A nanobody against a Flavobacteriaceae HPt domain

The target, an HPt domain-containing protein from Flavobacteriaceae, had this sequence: MGVYSIQKIDELSGGDADFALSIIQVFLEETPQDMYSLEQAIAAENHTLIYQAAHKIKPNVDLLGMVRTHQLILGIEQQGRSNGDLQQIRSDFAESKELLAKAMEQIKVDYKLD

The starting nanobody, numbered sequentially along its chain rather than by an antibody scheme, was: QVQLVETGGGLVQAGGSLRLSCAASGNSSIYINEGWFRQAPGKQRELVAAISERGRTNYADSVKGRFTISRDNTKGSVYLQMNSLKPEDTAVYYCAAIVFDDPIGFQRYWGRGTQVTVSS

Structure prediction before any mutation:
Amino acid sequence: MGVYSIQKIDELSGGDADFALSIIQVFLEETPQDMYSLEQAIAAENHTLIYQAAHKIKPNVDLLGMVRTHQLILGIEQQGRSNGDLQQIRSDFAESKELLAKAMEQIKVDYKLD
Amino acid sequence: QVQLVETGGGLVQAGGSLRLSCAASGNSSIYINEGWFRQAPGKQRELVAAISERGRTNYADSVKGRFTISRDNTKGSVYLQMNSLKPEDTAVYYCAAIVFDDPIGFQRYWGRGTQVTVSS
Repeated sequence: MGVYSIQKIDELSGGDADFALSIIQVFLEETPQDMYSLEQAIAAENHTLIYQAAHKIKPNVDLLGMVRTHQLILGIEQQGRSNGDLQQIRSDFAESKELLAKAMEQIKVDYKLD
Repeated sequence: QVQLVETGGGLVQAGGSLRLSCAASGNSSIYINEGWFRQAPGKQRELVAAISERGRTNYADSVKGRFTISRDNTKGSVYLQMNSLKPEDTAVYYCAAIVFDDPIGFQRYWGRGTQVTVSS
């Protein structure tokens, strides 16, 4: 089982390799910014901002076939919506951050990107 | 559901300019990527330019420096400014978007296309 998958991107791009690559590059460039926003929302203990930031990240980790990361982000989103347990949110965020970093590094290697 | 409508195509002399607009309507939660594609007669459809929600752009080599993609997040519109047009730019231009909409999931939408004809 790989750390990511481009199957959904290939289907959505209709087989256009340049469009698929543009989606991957957007993921690599913008997802760290979204993770930073989630980190800041967690530090502020602001459940509304936690929900909003996780909601934004959720489709991107799904799109890249990052199953465990997607489950963690979905849980963070739900806890943000329900004013849930901040300790659980912090724990899930830490794991998702590690998994995301691994996936992004592998993508950069696989696609020879910075 | 998203509907994409292209406008701004037409006939122009080589060296001229056109501005294409893509209006999106309907409800959508998150736009993942948007772009312009073109298809000339007898050729495969190809990416011309793509833009993310935050404005990251990507261009085909054949249009770099001549075409500019931009986005108006307030209107939900995407534009393609085409300068220094060449006969080789003649094609039907299509707007495309990939969106994510809970609970439906990922959706790809295409517009119906707008003809651009560049005469020598």

The site was mostly helical. Target residues L12, F19, I23, V26, P59 and L63 provided a hydrophobic surface, with S22, Q25 and the acidic E29 and E30 alongside. All three binder CDRs touched the site, as did framework residues F37 and L47. Every structure and outcome here came from computer prediction, not from an assay. Each step was built on, and compared with, the best design so far, called the current lead.

The first step, I32L in CDR1, gave a poorer predicted binder. Isoleucine had rested against target P59, whereas leucine met target I23, and binder D102 lost its salt bridge to target K58. Moving a side-chain branch apparently shifted the fit.

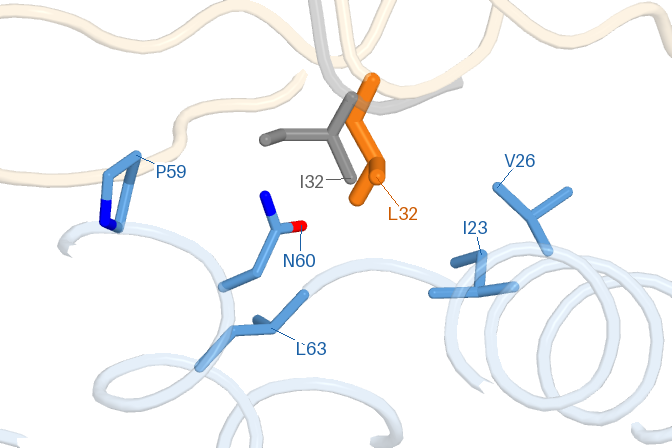
Binder I32L with target I23, V26 and P59, showing the old side chain in gray, the new one in orange and target residues in blue. The close-ups each come from a single predicted structure, whose polar contacts are dashed; the description keeps to bonds found in a majority of the models.

Next, N58R in CDR2 and F106Y in CDR3 scored far below the current lead. Binder N58 had touched target S22, and F106 had lain against target L12, P59, D62 and L63. The variant could not be placed reliably. A hydroxyl may have suited that largely greasy patch poorly, but neither substitution was tested alone.

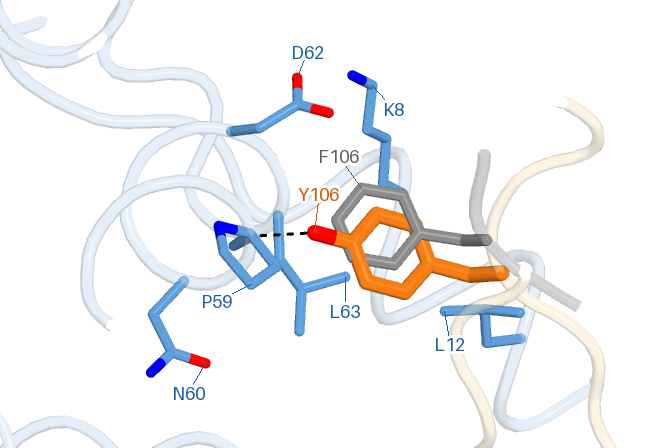
Binder F106Y with target L12, P59, D62 and L63.

R54G in CDR2 with F100D in CDR3 was predicted to be very damaging. The pair removed the arginine's hydrogen bond to the target E30 backbone and its salt bridge to target D34, and put a charge where a ring had met target P59. With no dependable binding geometry, the blame could not be divided.

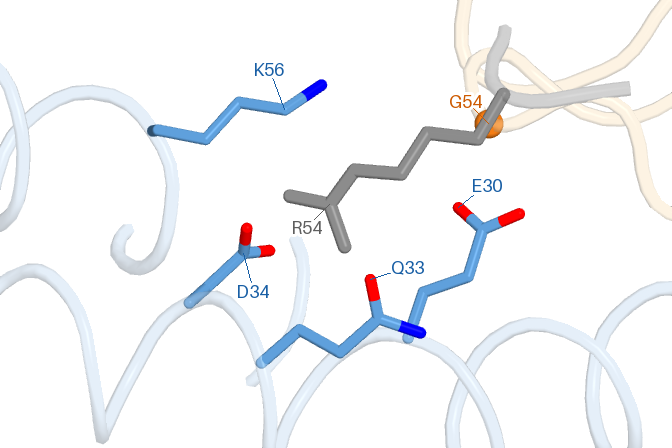
Binder R54G, overlaid on the earlier design's pose, with target E30, Q33 and D34.

The following step combined I30L, N58L, Q107V and R108P, spanning all three CDRs, and was predicted to bind far more weakly. Binder I30 and Q107 had only grazed the target and N58 had touched target S22, while R108 had contacted target L12 and hydrogen-bonded to its backbone. Proline could not donate that bond, a possible reason why no convincing complex emerged.

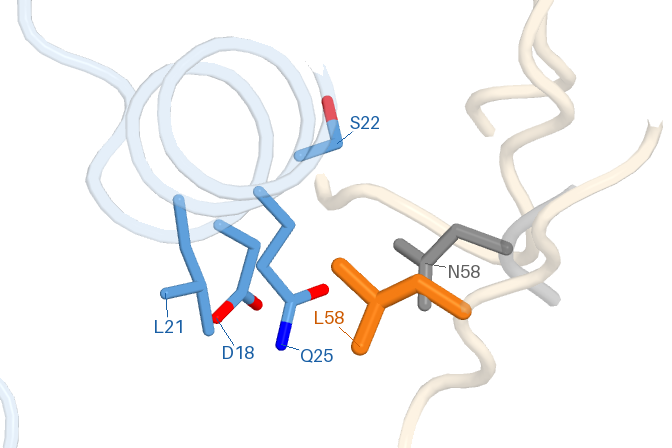
Binder N58L with target D18, L21, S22 and Q25.

R54N alone scored below the current lead. Asparagine still touched target E30 and hydrogen-bonded to target E29, but the salt bridge to target D34 vanished. Nearby, binder S52 lost its hydrogen bond to target E30, so the cost may have come from disturbing the surrounding loop.

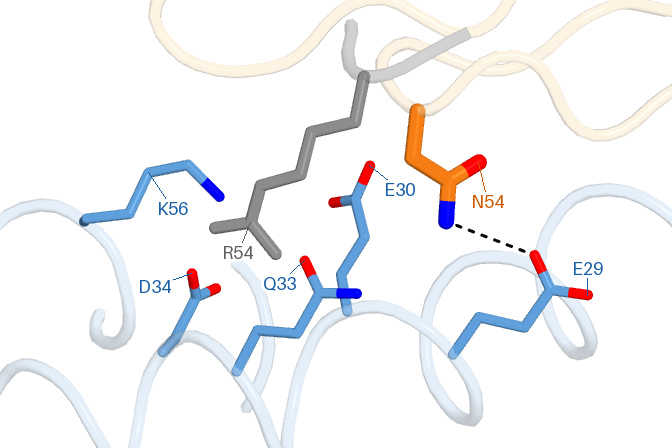
Binder R54N with target E29, E30 and D34.

N33Y in CDR1, R56N in CDR2, and D102Y and F106T in CDR3 together made a much poorer predicted binder. The original residues had supplied, respectively, a hydrogen bond to target S22, salt bridges to target E29 and K58, and broad packing around target P59. The new pose was too uncertain to reveal which change mattered.

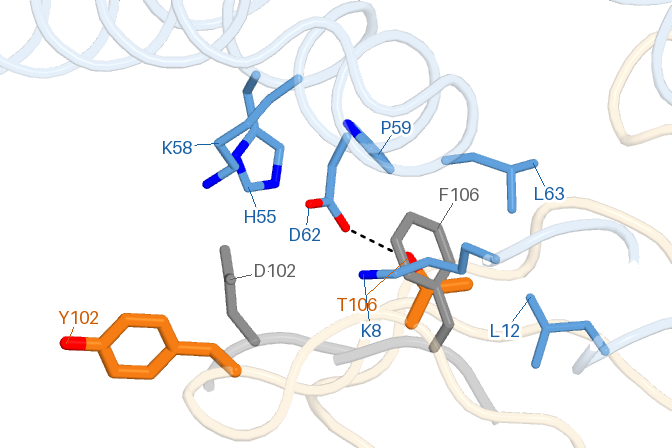
Binder F106T and D102Y with target L12, K58, P59, D62 and L63.

Pairing F106Y with R108P was predicted to weaken binding greatly, again leaving no trustworthy pose. Both CDR3 residues had contacted target L12. An added hydroxyl or a proline-constrained backbone could have upset that part of the interface. The starting design remained the current lead.

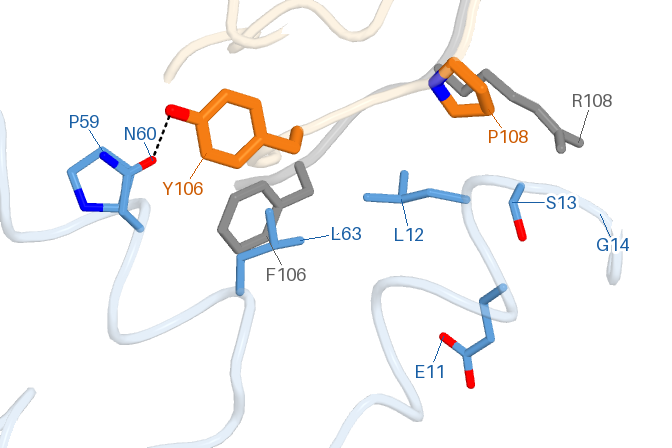
Binder F106Y and R108P with target L12, P59 and L63.

Then came R54G, R56T and N58K in CDR2 with R108M in CDR3, and the result was predicted to bind more tightly. Glycine gave up the bonds of binder R54. Threonine kept the packing on target Q25, V26 and E29, and traded a salt bridge to E29 for a hydrogen bond to target E30. Lysine reached beyond target S22 to D18 and L21. Methionine gave up a backbone hydrogen bond but covered target F19 as well as L12, plausibly a good match for that nonpolar surface. The credit belonged to the set, and all four were carried into the new current lead.

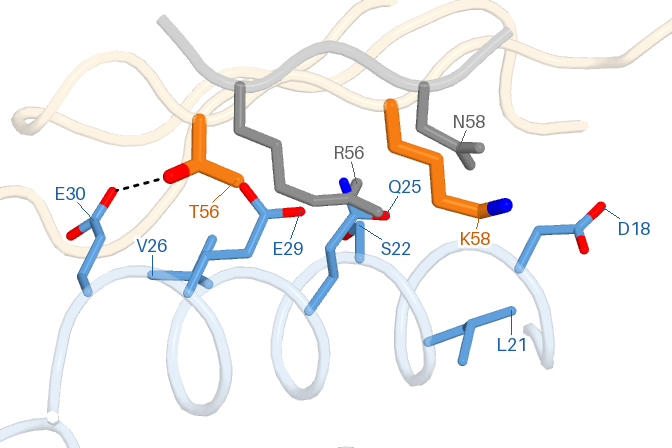
Binder R56T and N58K with target D18, S22, V26, E29 and E30.

Q107M and M108F, neighbors in CDR3, scored far below that design. Binder position 107 went from brushing target L12 to making no consistent contact, and phenylalanine at 108 met the same target L12 and F19 as methionine had. The contacts did not explain so large a drop.

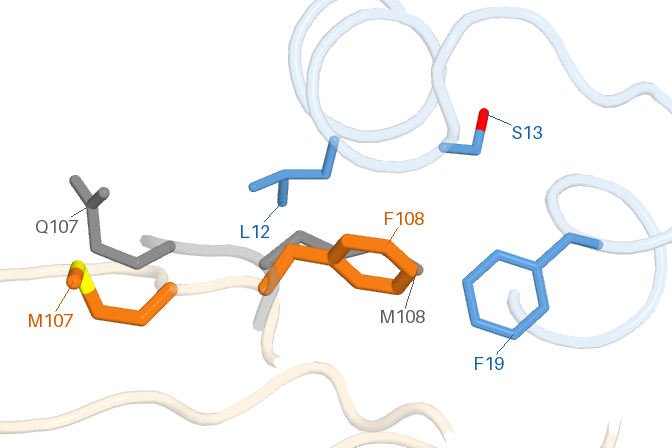
Binder M108F and Q107M with target L12, S13 and F19.

I98Y, also in CDR3, was predicted to be strongly damaging. Tyrosine retained isoleucine's contacts with target L12, F19 and I23 and added L63, but binder M108 lost touch with target L12. The larger, more polar ring may have crowded this hydrophobic cluster. Touching more residues did not guarantee a better design.

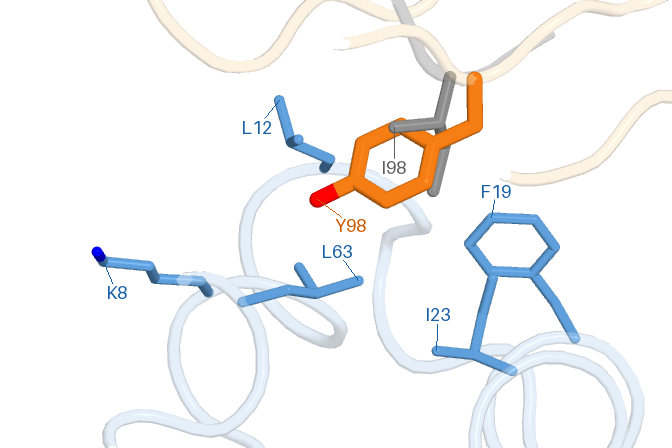
Binder I98Y with target L12, F19, I23 and L63.

T56R, restoring the original CDR2 residue, produced a far poorer predicted binder. Arginine touched target E29 and E30 without forming a salt bridge, and lost threonine's packing on target Q25 and V26 and its hydrogen bond to E30. In this remodeled loop, a compact hydroxyl-bearing residue seemed to fit better than a long cation, despite the nearby acids.

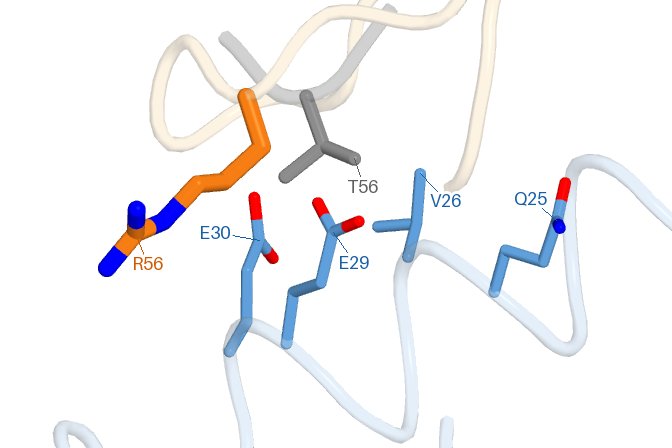
Binder T56R with target Q25, V26, E29 and E30.

T56P was predicted to bind far more weakly than the current lead, and its placement on the target was unresolved. Proline was compact, but it lacked a hydroxyl for target E30 and may also have distorted the loop.

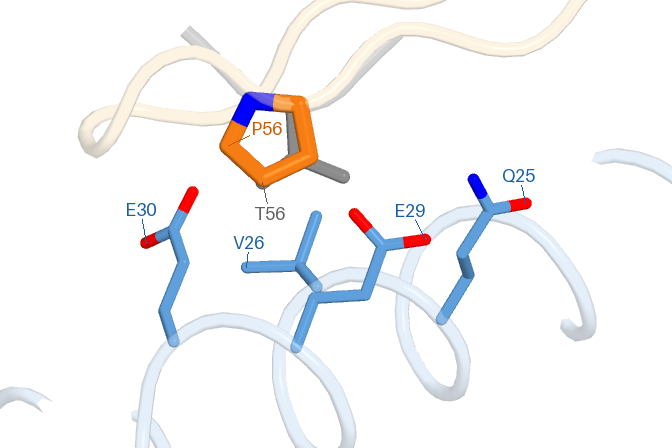
Binder T56P, overlaid on the earlier design's pose, with target V26, E29 and E30.

I32L in CDR1 with P103E in CDR3 was predicted to be advantageous, and both were kept. This time leucine stayed on target P59, while neither residue at binder position 103 contacted the target consistently. Binder K58 gained packing on target V26 and a salt bridge to target E29, though binder N33 lost its hydrogen bond to target S22. Since I32L alone had hurt the starting design, the gain could have reflected P103E, the changed background or their combination.

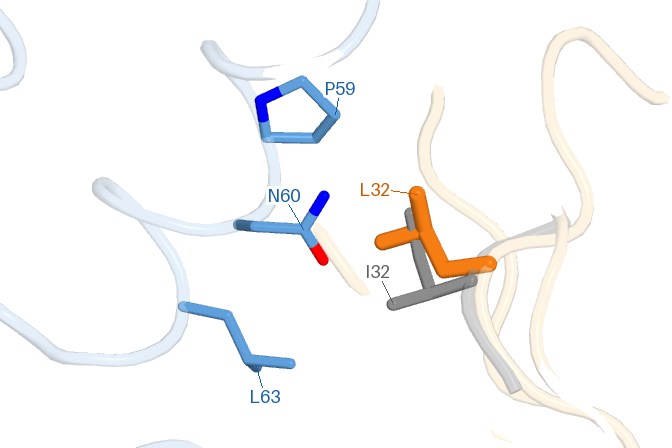
Binder I32L with target P59, N60 and L63.

N33Y, now on its own, gave a better predicted binder and became the current lead. The CDR1 asparagine had by then been only skimming target F19, I23 and L63. Tyrosine packed against target F19, I23 and V26 and hydrogen-bonded to the backbone of S22 and I23. Its ring probably filled underused hydrophobic space while its hydroxyl found polar partners. Its earlier appearance in a poorly ranked combination had said little about its own worth.

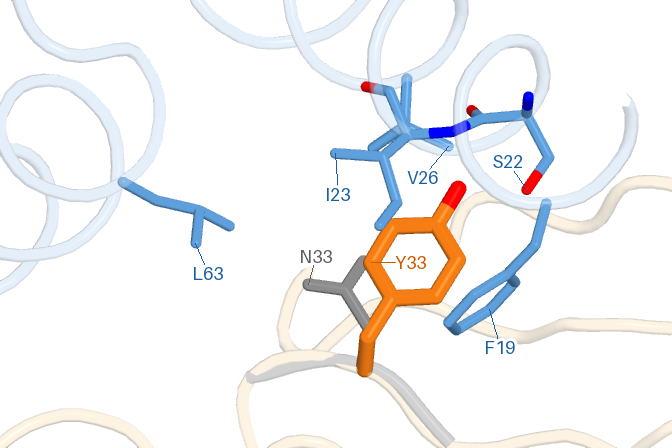
Binder N33Y with target F19, S22, I23 and V26.

T56K scored below the current lead. Like threonine, lysine touched target V26 and E30, but the hydrogen bond to E30 disappeared, and binder S52 lost contact with target V26. As with arginine, positive charge appeared not to make up for the missing hydroxyl.

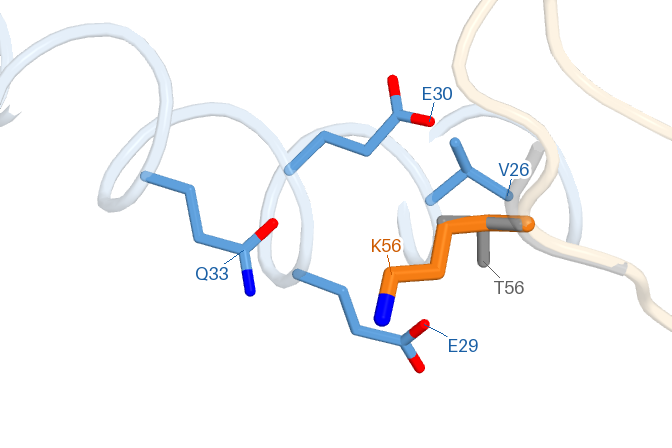
Binder T56K with target V26, E29 and E30.

G54S in CDR2 was predicted to be tolerated, scoring about level with the current lead. Where glycine had hardly reached the target, serine hydrogen-bonded to target E30, but binder S52 again lost target V26. The extra bond brought no clear gain, and glycine stayed.

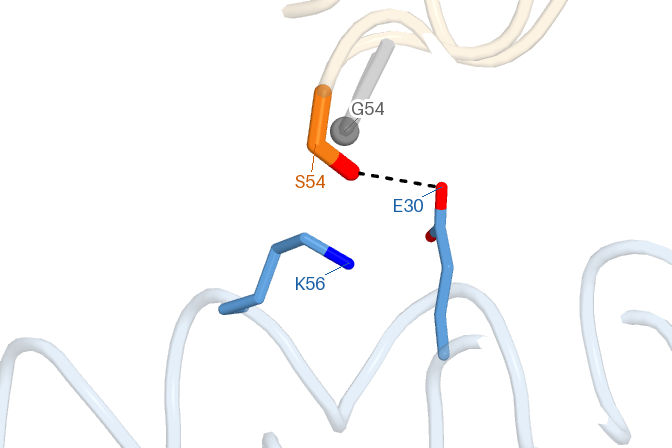
Binder G54S with target E30 and K56.

The best design overall carried I32L, N33Y, R54G, R56T, N58K, P103E and R108M. It scored far above the start and had a confidently modeled interface. Its sequence was: QVQLVETGGGLVQAGGSLRLSCAASGNSSIYLYEGWFRQAPGKQRELVAAISEGGTTKYADSVKGRFTISRDNTKGSVYLQMNSLKPEDTAVYYCAAIVFDDEIGFQMYWGRGTQVTVSS

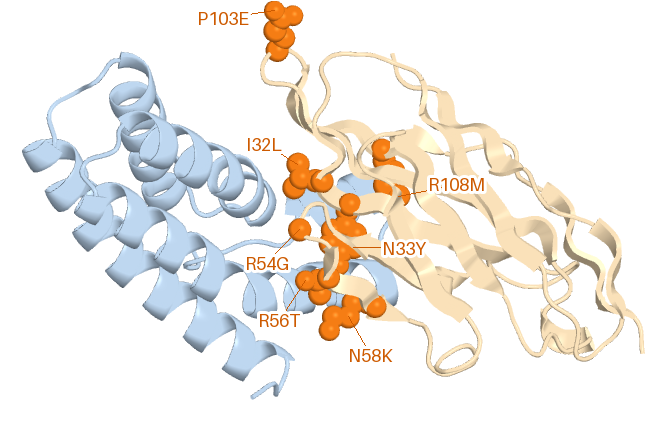
The whole final complex, with the target in pale blue, the binder in pale orange and side chains that differ from the start as orange spheres.

The predictions favored a binder that covered the target's hydrophobic surface with well-fitted side chains. Binder I98 and M108 lay on target L12 and F19, with framework F37 and L47 also on F19. Binder L32, F100 and F106 gathered at target P59, and F106 extended to L12 and L63. Tyrosine at binder position 33 was the clearest single gain, combining ring packing with hydrogen bonds to the target backbone.

On the polar side, the predictions favored small hydroxyl-bearing residues at binder positions 52 and 56, both bonded to target E30, with glycine or serine at 54. The best design also held two salt bridges, binder K58 to target E29 and binder D102 to target K58, although neither was tested in isolation.

The substitutions to avoid, on these predictions, were tyrosine at binder position 98 and arginine, lysine or proline in place of binder T56. Replacing binder F100 or F106, or putting proline or phenylalanine at 108, also accompanied large losses, but only in combinations, so those warnings were less certain.